The target was restriction endonuclease subunit S from Gammaproteobacteria.

Target sequence: MDFFEVNSGGTPSKSNLDYWNNGNIPWIKSESCNNKPIYSANNFITEIGLKESSAKLLKPKTTLIALVGATIFKTAFLEFTATTNQNIASIKSKVPDAISDKFIFYYITNLYNKLKLEMNDYGMLNLTTLRQFKVPIPSIKEQKRIISILDKFDTLTNSLSDGLPKEIALRQKQYEYYRDLLLGFDN

Starting binder: SLSLKQKLEDAYELFKAKIFAVLDSSEFSGRRLKNMDSEEARKKLRKFLDGMDKMVDKFEELVEKEKKQ

A model of the two together, with the target as the first chain:
Amino acid sequence: MDFFEVNSGGTPSKSNLDYWNNGNIPWIKSESCNNKPIYSANNFITEIGLKESSAKLLKPKTTLIALVGATIFKTAFLEFTATTNQNIASIKSKVPDAISDKFIFYYITNLYNKLKLEMNDYGMLNLTTLRQFKVPIPSIKEQKRIISILDKFDTLTNSLSDGLPKEIALRQKQYEYYRDLLLGFDN
Amino acid sequence: SLSLKQKLEDAYELFKAKIFAVLDSSEFSGRRLKNMDSEEARKKLRKFLDGMDKMVDKFEELVEKEKKQ
């Protein structure tokens, strides 16, 4: 039995500006797939662009995975209604009371390193292969516990300032100070 | 030495990998899309998640100390 809805998106013709100008329907490209939830889009299509292309409207809580390109195998978790280009597949539970969409996101996201190691030479992931992925399904209670633990880690990680950017800024100031001291010591 | 943020990021990736390795084991992988788990498989997963809760608690303490500096 197929418990997952799996689709790919589409790109409205870029030469037809009626598909793009003044669009208010989010349209996600594969560079937005960085193994994290997403809350906004950088590109938009019109209603006509949606109707006259292979783009598909996706509900919130959909897992996205990049099928090709620089971000291949990386995911996003869609927190709003959107469409995607053809280089992104969408995965959503058909049975959310038994299979949590956030659990799907974490499981598929965790496959990134395995997929990179095993399939990087192929350069792409197709829907047939994606539909054959075996997803272990513990009870919904255990899924929610796993999600809670991973959400806490994500929150803790994001609550801390980056040491490296702050250290880099400090070292740049030190460099500038000594450069100025050495070059400006003349009278 | 690694910053607390880097230690957390490393732990996060390791724990994700370990949780899903437990789920992908032969005890769970043969029951794909089943709602019934063996009692042994459920106990193994629960014990592992109990350990992870303790680690999360430890990291929460470290983050709170970091914020108070």

All structures and binding effects below were computed, and none was measured.

## Variant 1: L4V, F20Y

Flagging L4V with F20Y: predicted to bind far more loosely than the start, which remained the running best. Binder Leu4 had rested on target Leu160, and binder Phe20 among target Phe103, Tyr106, Tyr107, Asn110 and Leu150. The variant could not be placed reliably. That largely nonpolar site may have suited a hydroxyl poorly, but shortening Leu4 could also have mattered.

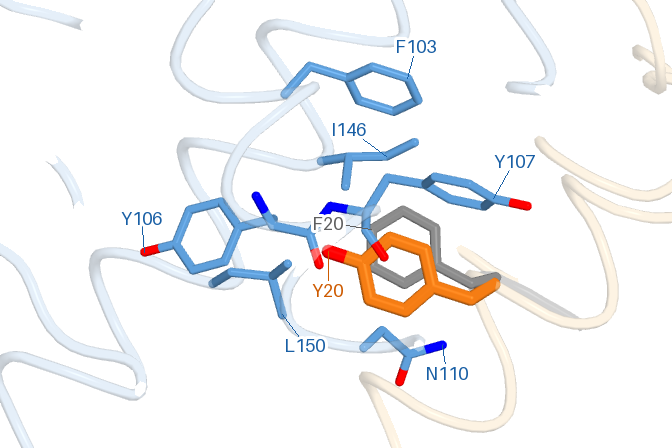
F20Y laid onto the earlier pose near target Phe103, Tyr106 and Tyr107, with the old side chain gray, the new one orange and target residues blue. Throughout, dashed lines are the polar contacts of just the one model drawn; the text follows the consensus of the predictions, so the two can differ.

## Variant 2: F15S

When it came to F15S, predicted binding got better. Position 15, in the binder's first helix, touched target Phe153 before and after. Binder Leu8 gained contact with target Phe153 and Thr157, while binder Phe59 left Phe153. Removing a bulky ring perhaps let the helix settle against the target. This became the running best.

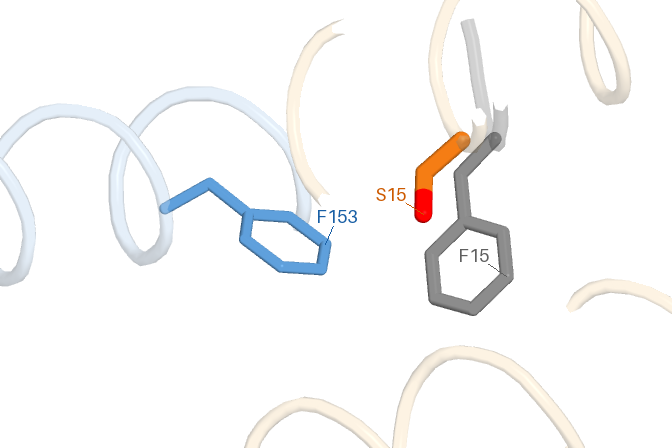
F15S beside target Phe153.

## Variant 3: K5L, R31W

The binding outlook for K5L with R31W was computed to be negative, and neither was kept. Binder Lys5 had hydrogen-bonded to the backbone of target Thr157 and Leu160. Leucine lay against both, plus Ser161 and Leu164, but its side chain could not donate those bonds, a plausible cost. Binder loop position 31 went from grazing target Lys134 to grazing Val135, and the binder shifted on the target.

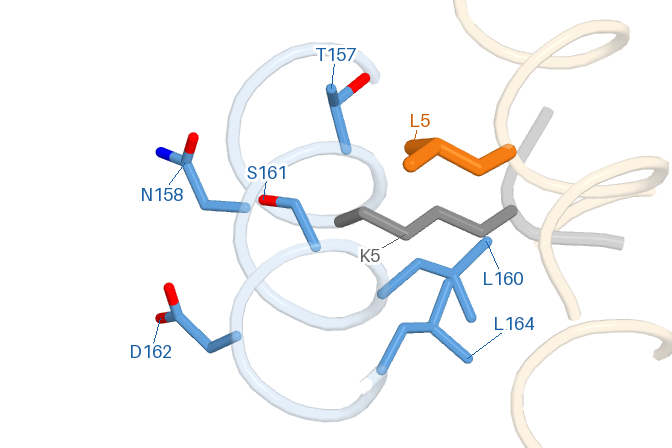
K5L near target Thr157, Leu160, Ser161 and Leu164.

## Variant 4: M52I, V63K

With M52I and V63K, the binder was predicted to hold the target less firmly, and both were dropped. In the second helix, position 52 traded target Ile149 for Phe153 and Leu182. Binder Lys63 hydrogen-bonded to target Ser159 and kept Leu160, but gave up valine's nonpolar contact with Leu156. Hydrogen bonds from binder Lys5 to target Leu160 and binder Ala17 to target Asn110 also disappeared, so the losses may have outweighed the gains.

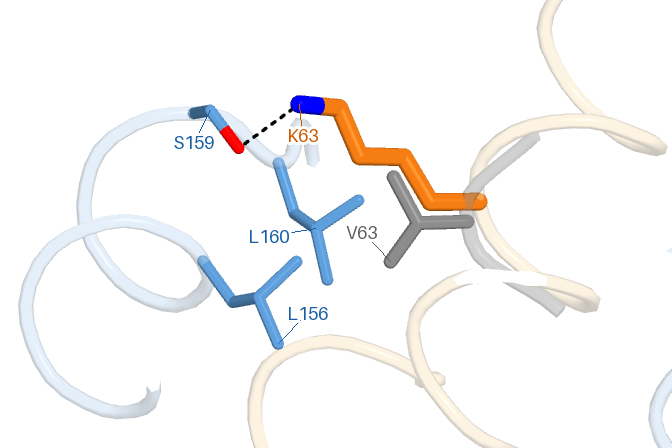
V63K near target Leu156, Ser159 and Leu160, with the old binder laid onto the new pose.

## Variant 5: Y12K, L49K

The Y12K, L49K variant showed far poorer predicted binding and was discarded. Binder Tyr12 had covered target Leu150, Phe153 and Asp154, while binder Leu49 had lain against target Arg145, Ile146 and Ile149. No dependable complex emerged. A positive charge beside an arginine and two isoleucines seemed unfavorable, though this pair alone could not assign blame.

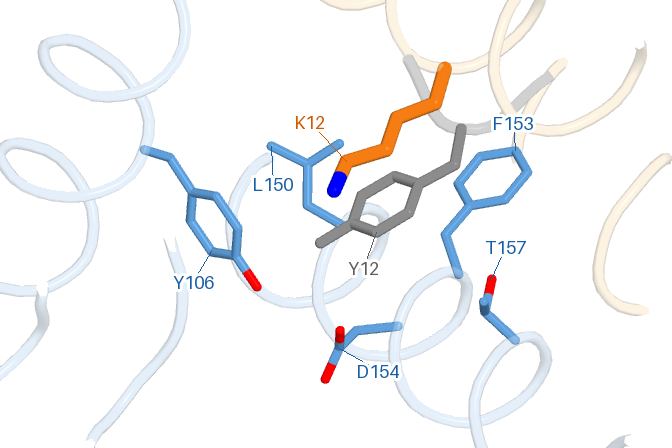
Y12K laid onto the earlier pose near target Leu150, Phe153 and Asp154.

## Variant 6: L4W, R31E

Flagging L4W with R31E: expected to be far looser than the running best, and not retained. Binder Trp4 kept target Leu160 and reached Ile168, Arg171 and Tyr175. Binder Glu31 formed a salt bridge with target Lys134, which arginine had only brushed. The same Lys5 and Ala17 hydrogen bonds were lost from the binder as in variant 4, but the contacts did not readily explain so large a decline.

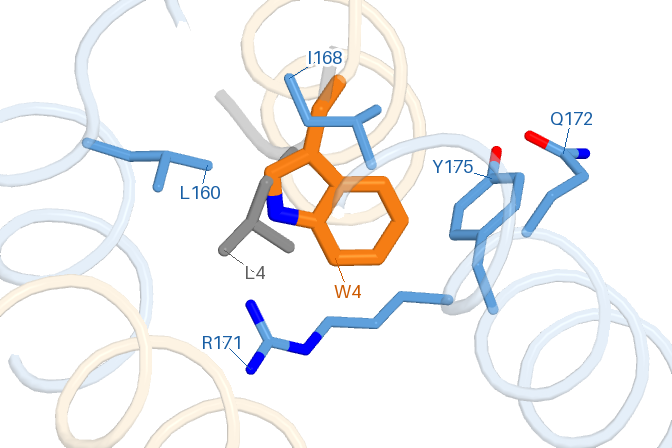
L4W near target Leu160, Ile168, Arg171 and Tyr175, with the old binder laid onto the new pose.

## Variant 7: E9D, V56D

As for E9D with V56D, modelled binding got much worse, and the running best stood. Binder Glu9 had touched target Thr157, and binder Val56 had sat against target Lys152 and Phe153. The new arrangement was too uncertain to read. Burying a carboxylate against Phe153 was a plausible penalty, although the shorter acid at position 9 may have contributed.

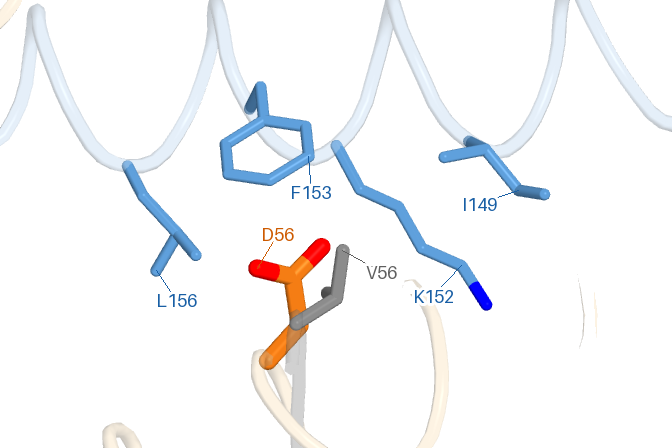
V56D laid onto the earlier pose near target Lys152 and Phe153.

## Variant 8: Y12K, L45K

For Y12K with L45K, the predicted binding outlook was positive, and both joined F15S in the running best. Binder Lys12 lost tyrosine's contact with target Leu150 but stayed on Phe153 and formed a salt bridge with Asp154. Binder Lys45 formed another with target Glu142, which leucine had simply leaned on. Binder Ala11 and Phe59 replaced Leu8 against target Phe153, while binder Ala17 lost its hydrogen bond.

Charge pairing plausibly helped, though neither lysine was tested alone. The result also made L49K the likelier problem in variant 5.

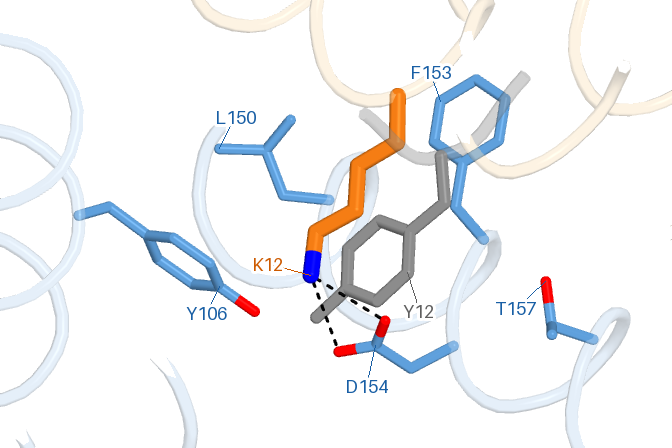
Y12K near target Leu150, Phe153 and Asp154.

## Variant 9: L49M

With L49M, the modelled binder held the target far less firmly, so leucine stayed. Methionine still met target Arg145 and Ile146 but lost Ile149. Relief of a like-charge approach between binder Asp37 and target Glu142 did not compensate. This lone mutation suggested that the site needed leucine's shape as well as its hydrophobicity.

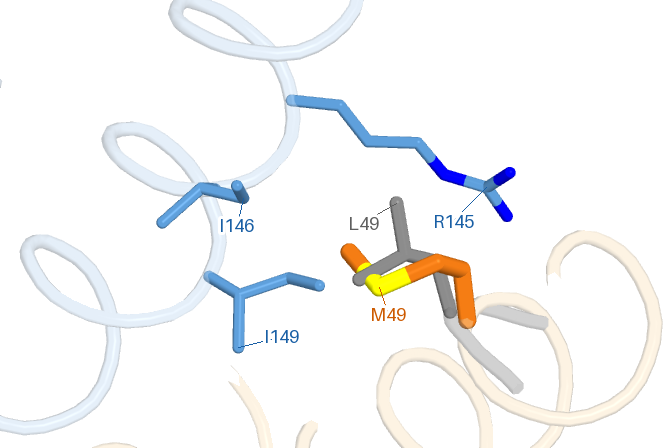
L49M near target Arg145, Ile146 and Ile149.

## Variant 10: K16M, D24E

The K16M, D24E variant showed better predicted binding and became the running best. Binder Met16 kept lysine's contacts with target Asn110 and Leu150 and added Thr109. Binder Glu24 exchanged aspartate's hydrogen bond to target Tyr107 for a salt bridge with Lys114 and contact with Pro136. Binder Glu9 also paired with target Lys36, and binder Ala17 regained its backbone hydrogen bond to target Asn110. An uncharged chain beside Leu150, a longer acid, or both could have helped.

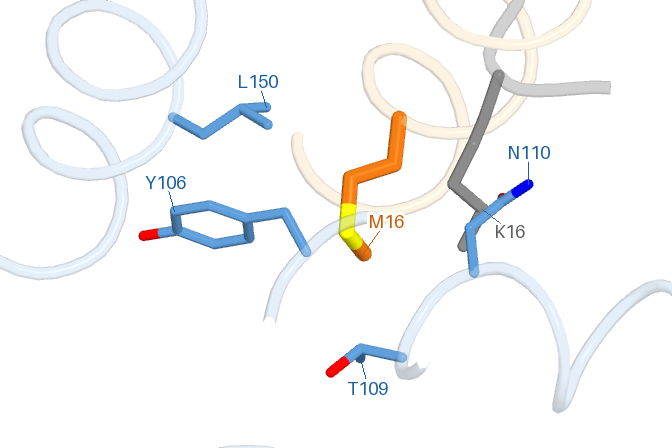
K16M near target Thr109, Asn110 and Leu150.

## Variant 11: D53E

Flagging D53E: predicted to be about level with the running best, and not adopted. Either acid at this second-helix position formed a salt bridge with target Arg145 and touched Ile149, so the extra methylene apparently mattered little.

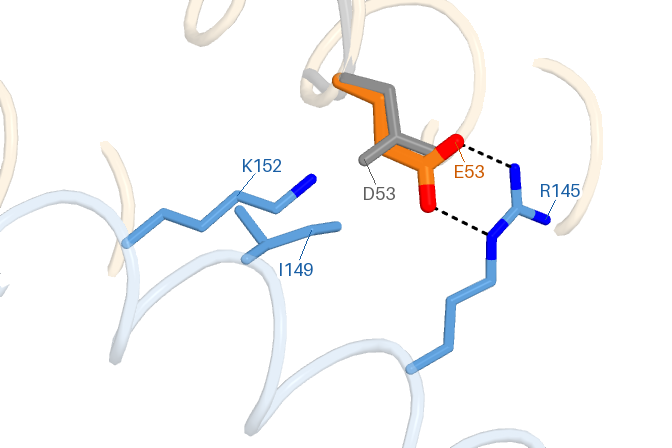
D53E near target Arg145 and Ile149.

## Variant 12: I19L, D53Y

When it came to I19L with D53Y, computed binding got worse, and both were dropped. Binder Leu19 kept target Ile146 and Leu150 and added Ile149, while binder Leu23 lost Ile146. Binder Tyr53 stayed on target Ile149 but, being neutral, forfeited the Arg145 salt bridge. That loss fit the tolerance for glutamate here, although altered packing around position 19 remained another explanation.

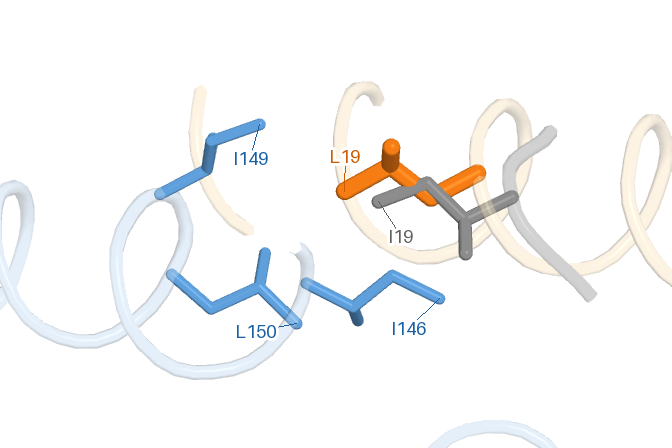
I19L near target Ile146, Ile149 and Leu150.

## Variant 13: A17L, V63S

The modelled binding outlook for A17L with V63S was negative, and neither was carried forward. Binder position 17 kept its backbone hydrogen bond to target Asn110. Binder Ser63 only skimmed target Leu156 and Leu160, where valine had nestled, and binder Leu8 left target Thr157. As in variant 4, a polar residue at 63 may have suited those leucines poorly, but both tests included a second mutation.

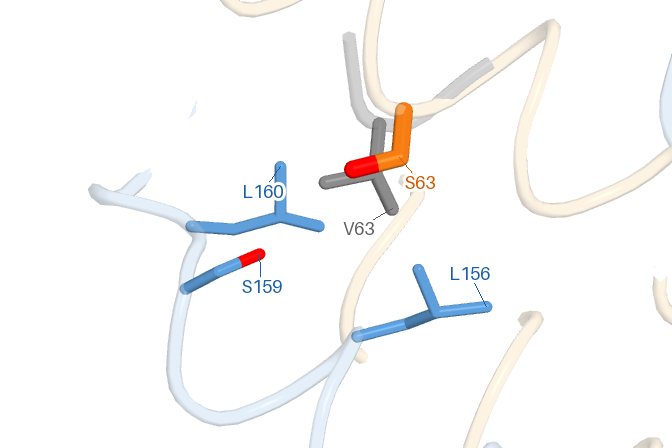
V63S near target Leu156, Ser159 and Leu160.

## Variant 14: E13K, L14N

With E13K and L14N, the binder was expected to hold the target about as firmly, leaving the running best unchanged. Binder Glu13 had brushed target Asn110 and Asn113, and lysine brushed only Asn110. Binder position 14 made no lasting target contact in either form. Both seemed too peripheral to matter much.

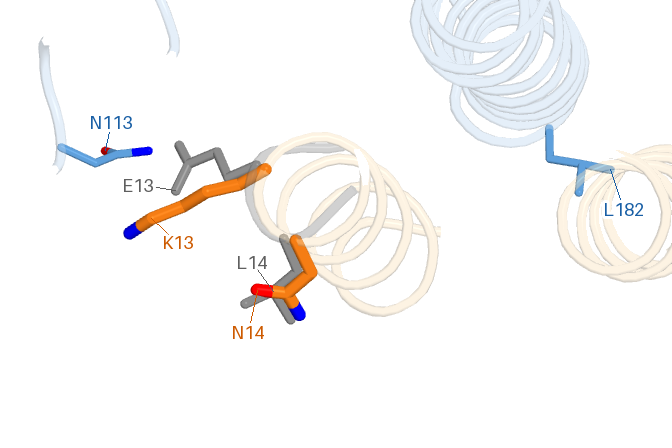
E13K and L14N with target Asn113 and Leu182.

## Variant 15: M55Y, K58Y

The M55Y, K58Y variant showed essentially unchanged predicted binding and was not kept. In the second helix, Tyr55 retained methionine's contact with target Phe153 and added Tyr178, Arg179 and Leu182. Binder position 58, previously free of the target, reached its Gln174 and Tyr178. The wider aromatic footprint brought no clear benefit, for reasons the contacts did not reveal.

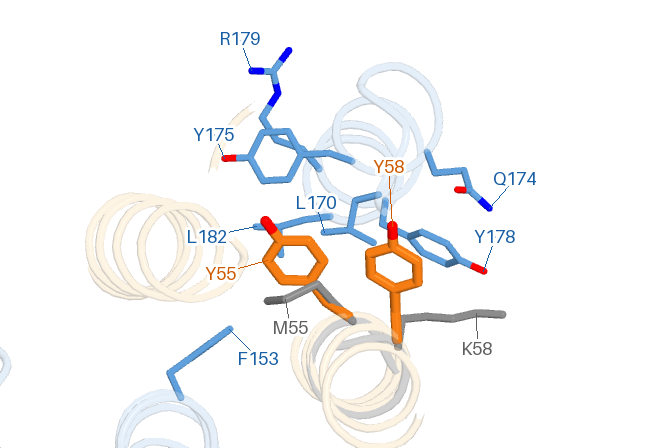
M55Y and K58Y near target Phe153, Gln174, Tyr178, Arg179 and Leu182.

## Variant 16: K7M, L49I

Flagging K7M with L49I: predicted to be looser than the running best, and discarded. Binder Met7 reached target Gln174 and Tyr175, whereas lysine had lacked a steady partner. Binder Ile49 kept target Arg145 but lost Ile149, and binder Lys45 lost its salt bridge to target Glu142. The echo of L49M pointed to side-chain shape at position 49, without clearing K7M.

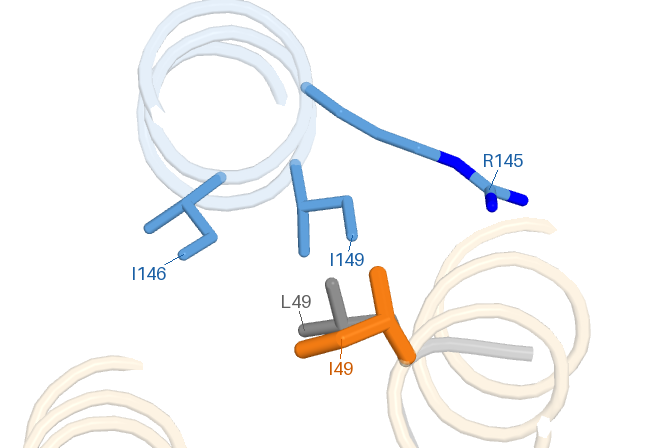
L49I near target Arg145, Ile146 and Ile149.

## Final design and what the predictions favored

Variant 10 was the overall best, carrying Y12K, F15S, K16M, D24E and L45K. It was predicted to bind far better than the start, with a confidently modelled interface.

Final binder: SLSLKQKLEDAKELSMAKIFAVLESSEFSGRRLKNMDSEEARKKKRKFLDGMDKMVDKFEELVEKEKKQ

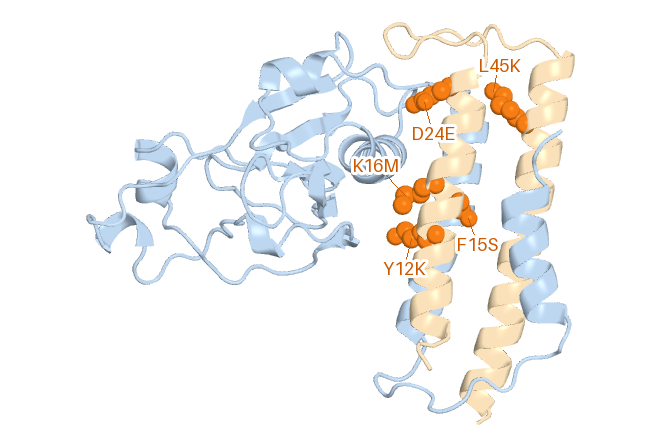
The whole final complex, with the target pale blue, the binder pale orange and side chains that differ from the start as orange spheres.

The predictions favored a nonpolar face spanning both binder helices. Binder Met16, Ile19, Phe20 and Leu23 covered the target patch around Phe103, Tyr106, Ile146 and Leu150. Binder Leu49 met target Ile149, binder Val56 met target Phe153, and binder Val63 met target Leu156 and Leu160. Single mutations gave the clearest evidence, favoring small serine over phenylalanine at 15 and leucine over methionine at 49.

Around that face, the favored designs matched charges: binder lysines at 12 and 45 for target Asp154 and Glu142, binder glutamate at 24 for target Lys114, and either acid at binder position 53 for target Arg145.

The predictions argued against replacing binder Leu49 and, less certainly because the mutations came in pairs, against adding polarity at 20, 56 or 63, removing the acid at 53, or altering Leu4 and Lys5. Extra bulk reaching toward target Tyr175 and Tyr178 came with no predicted gain.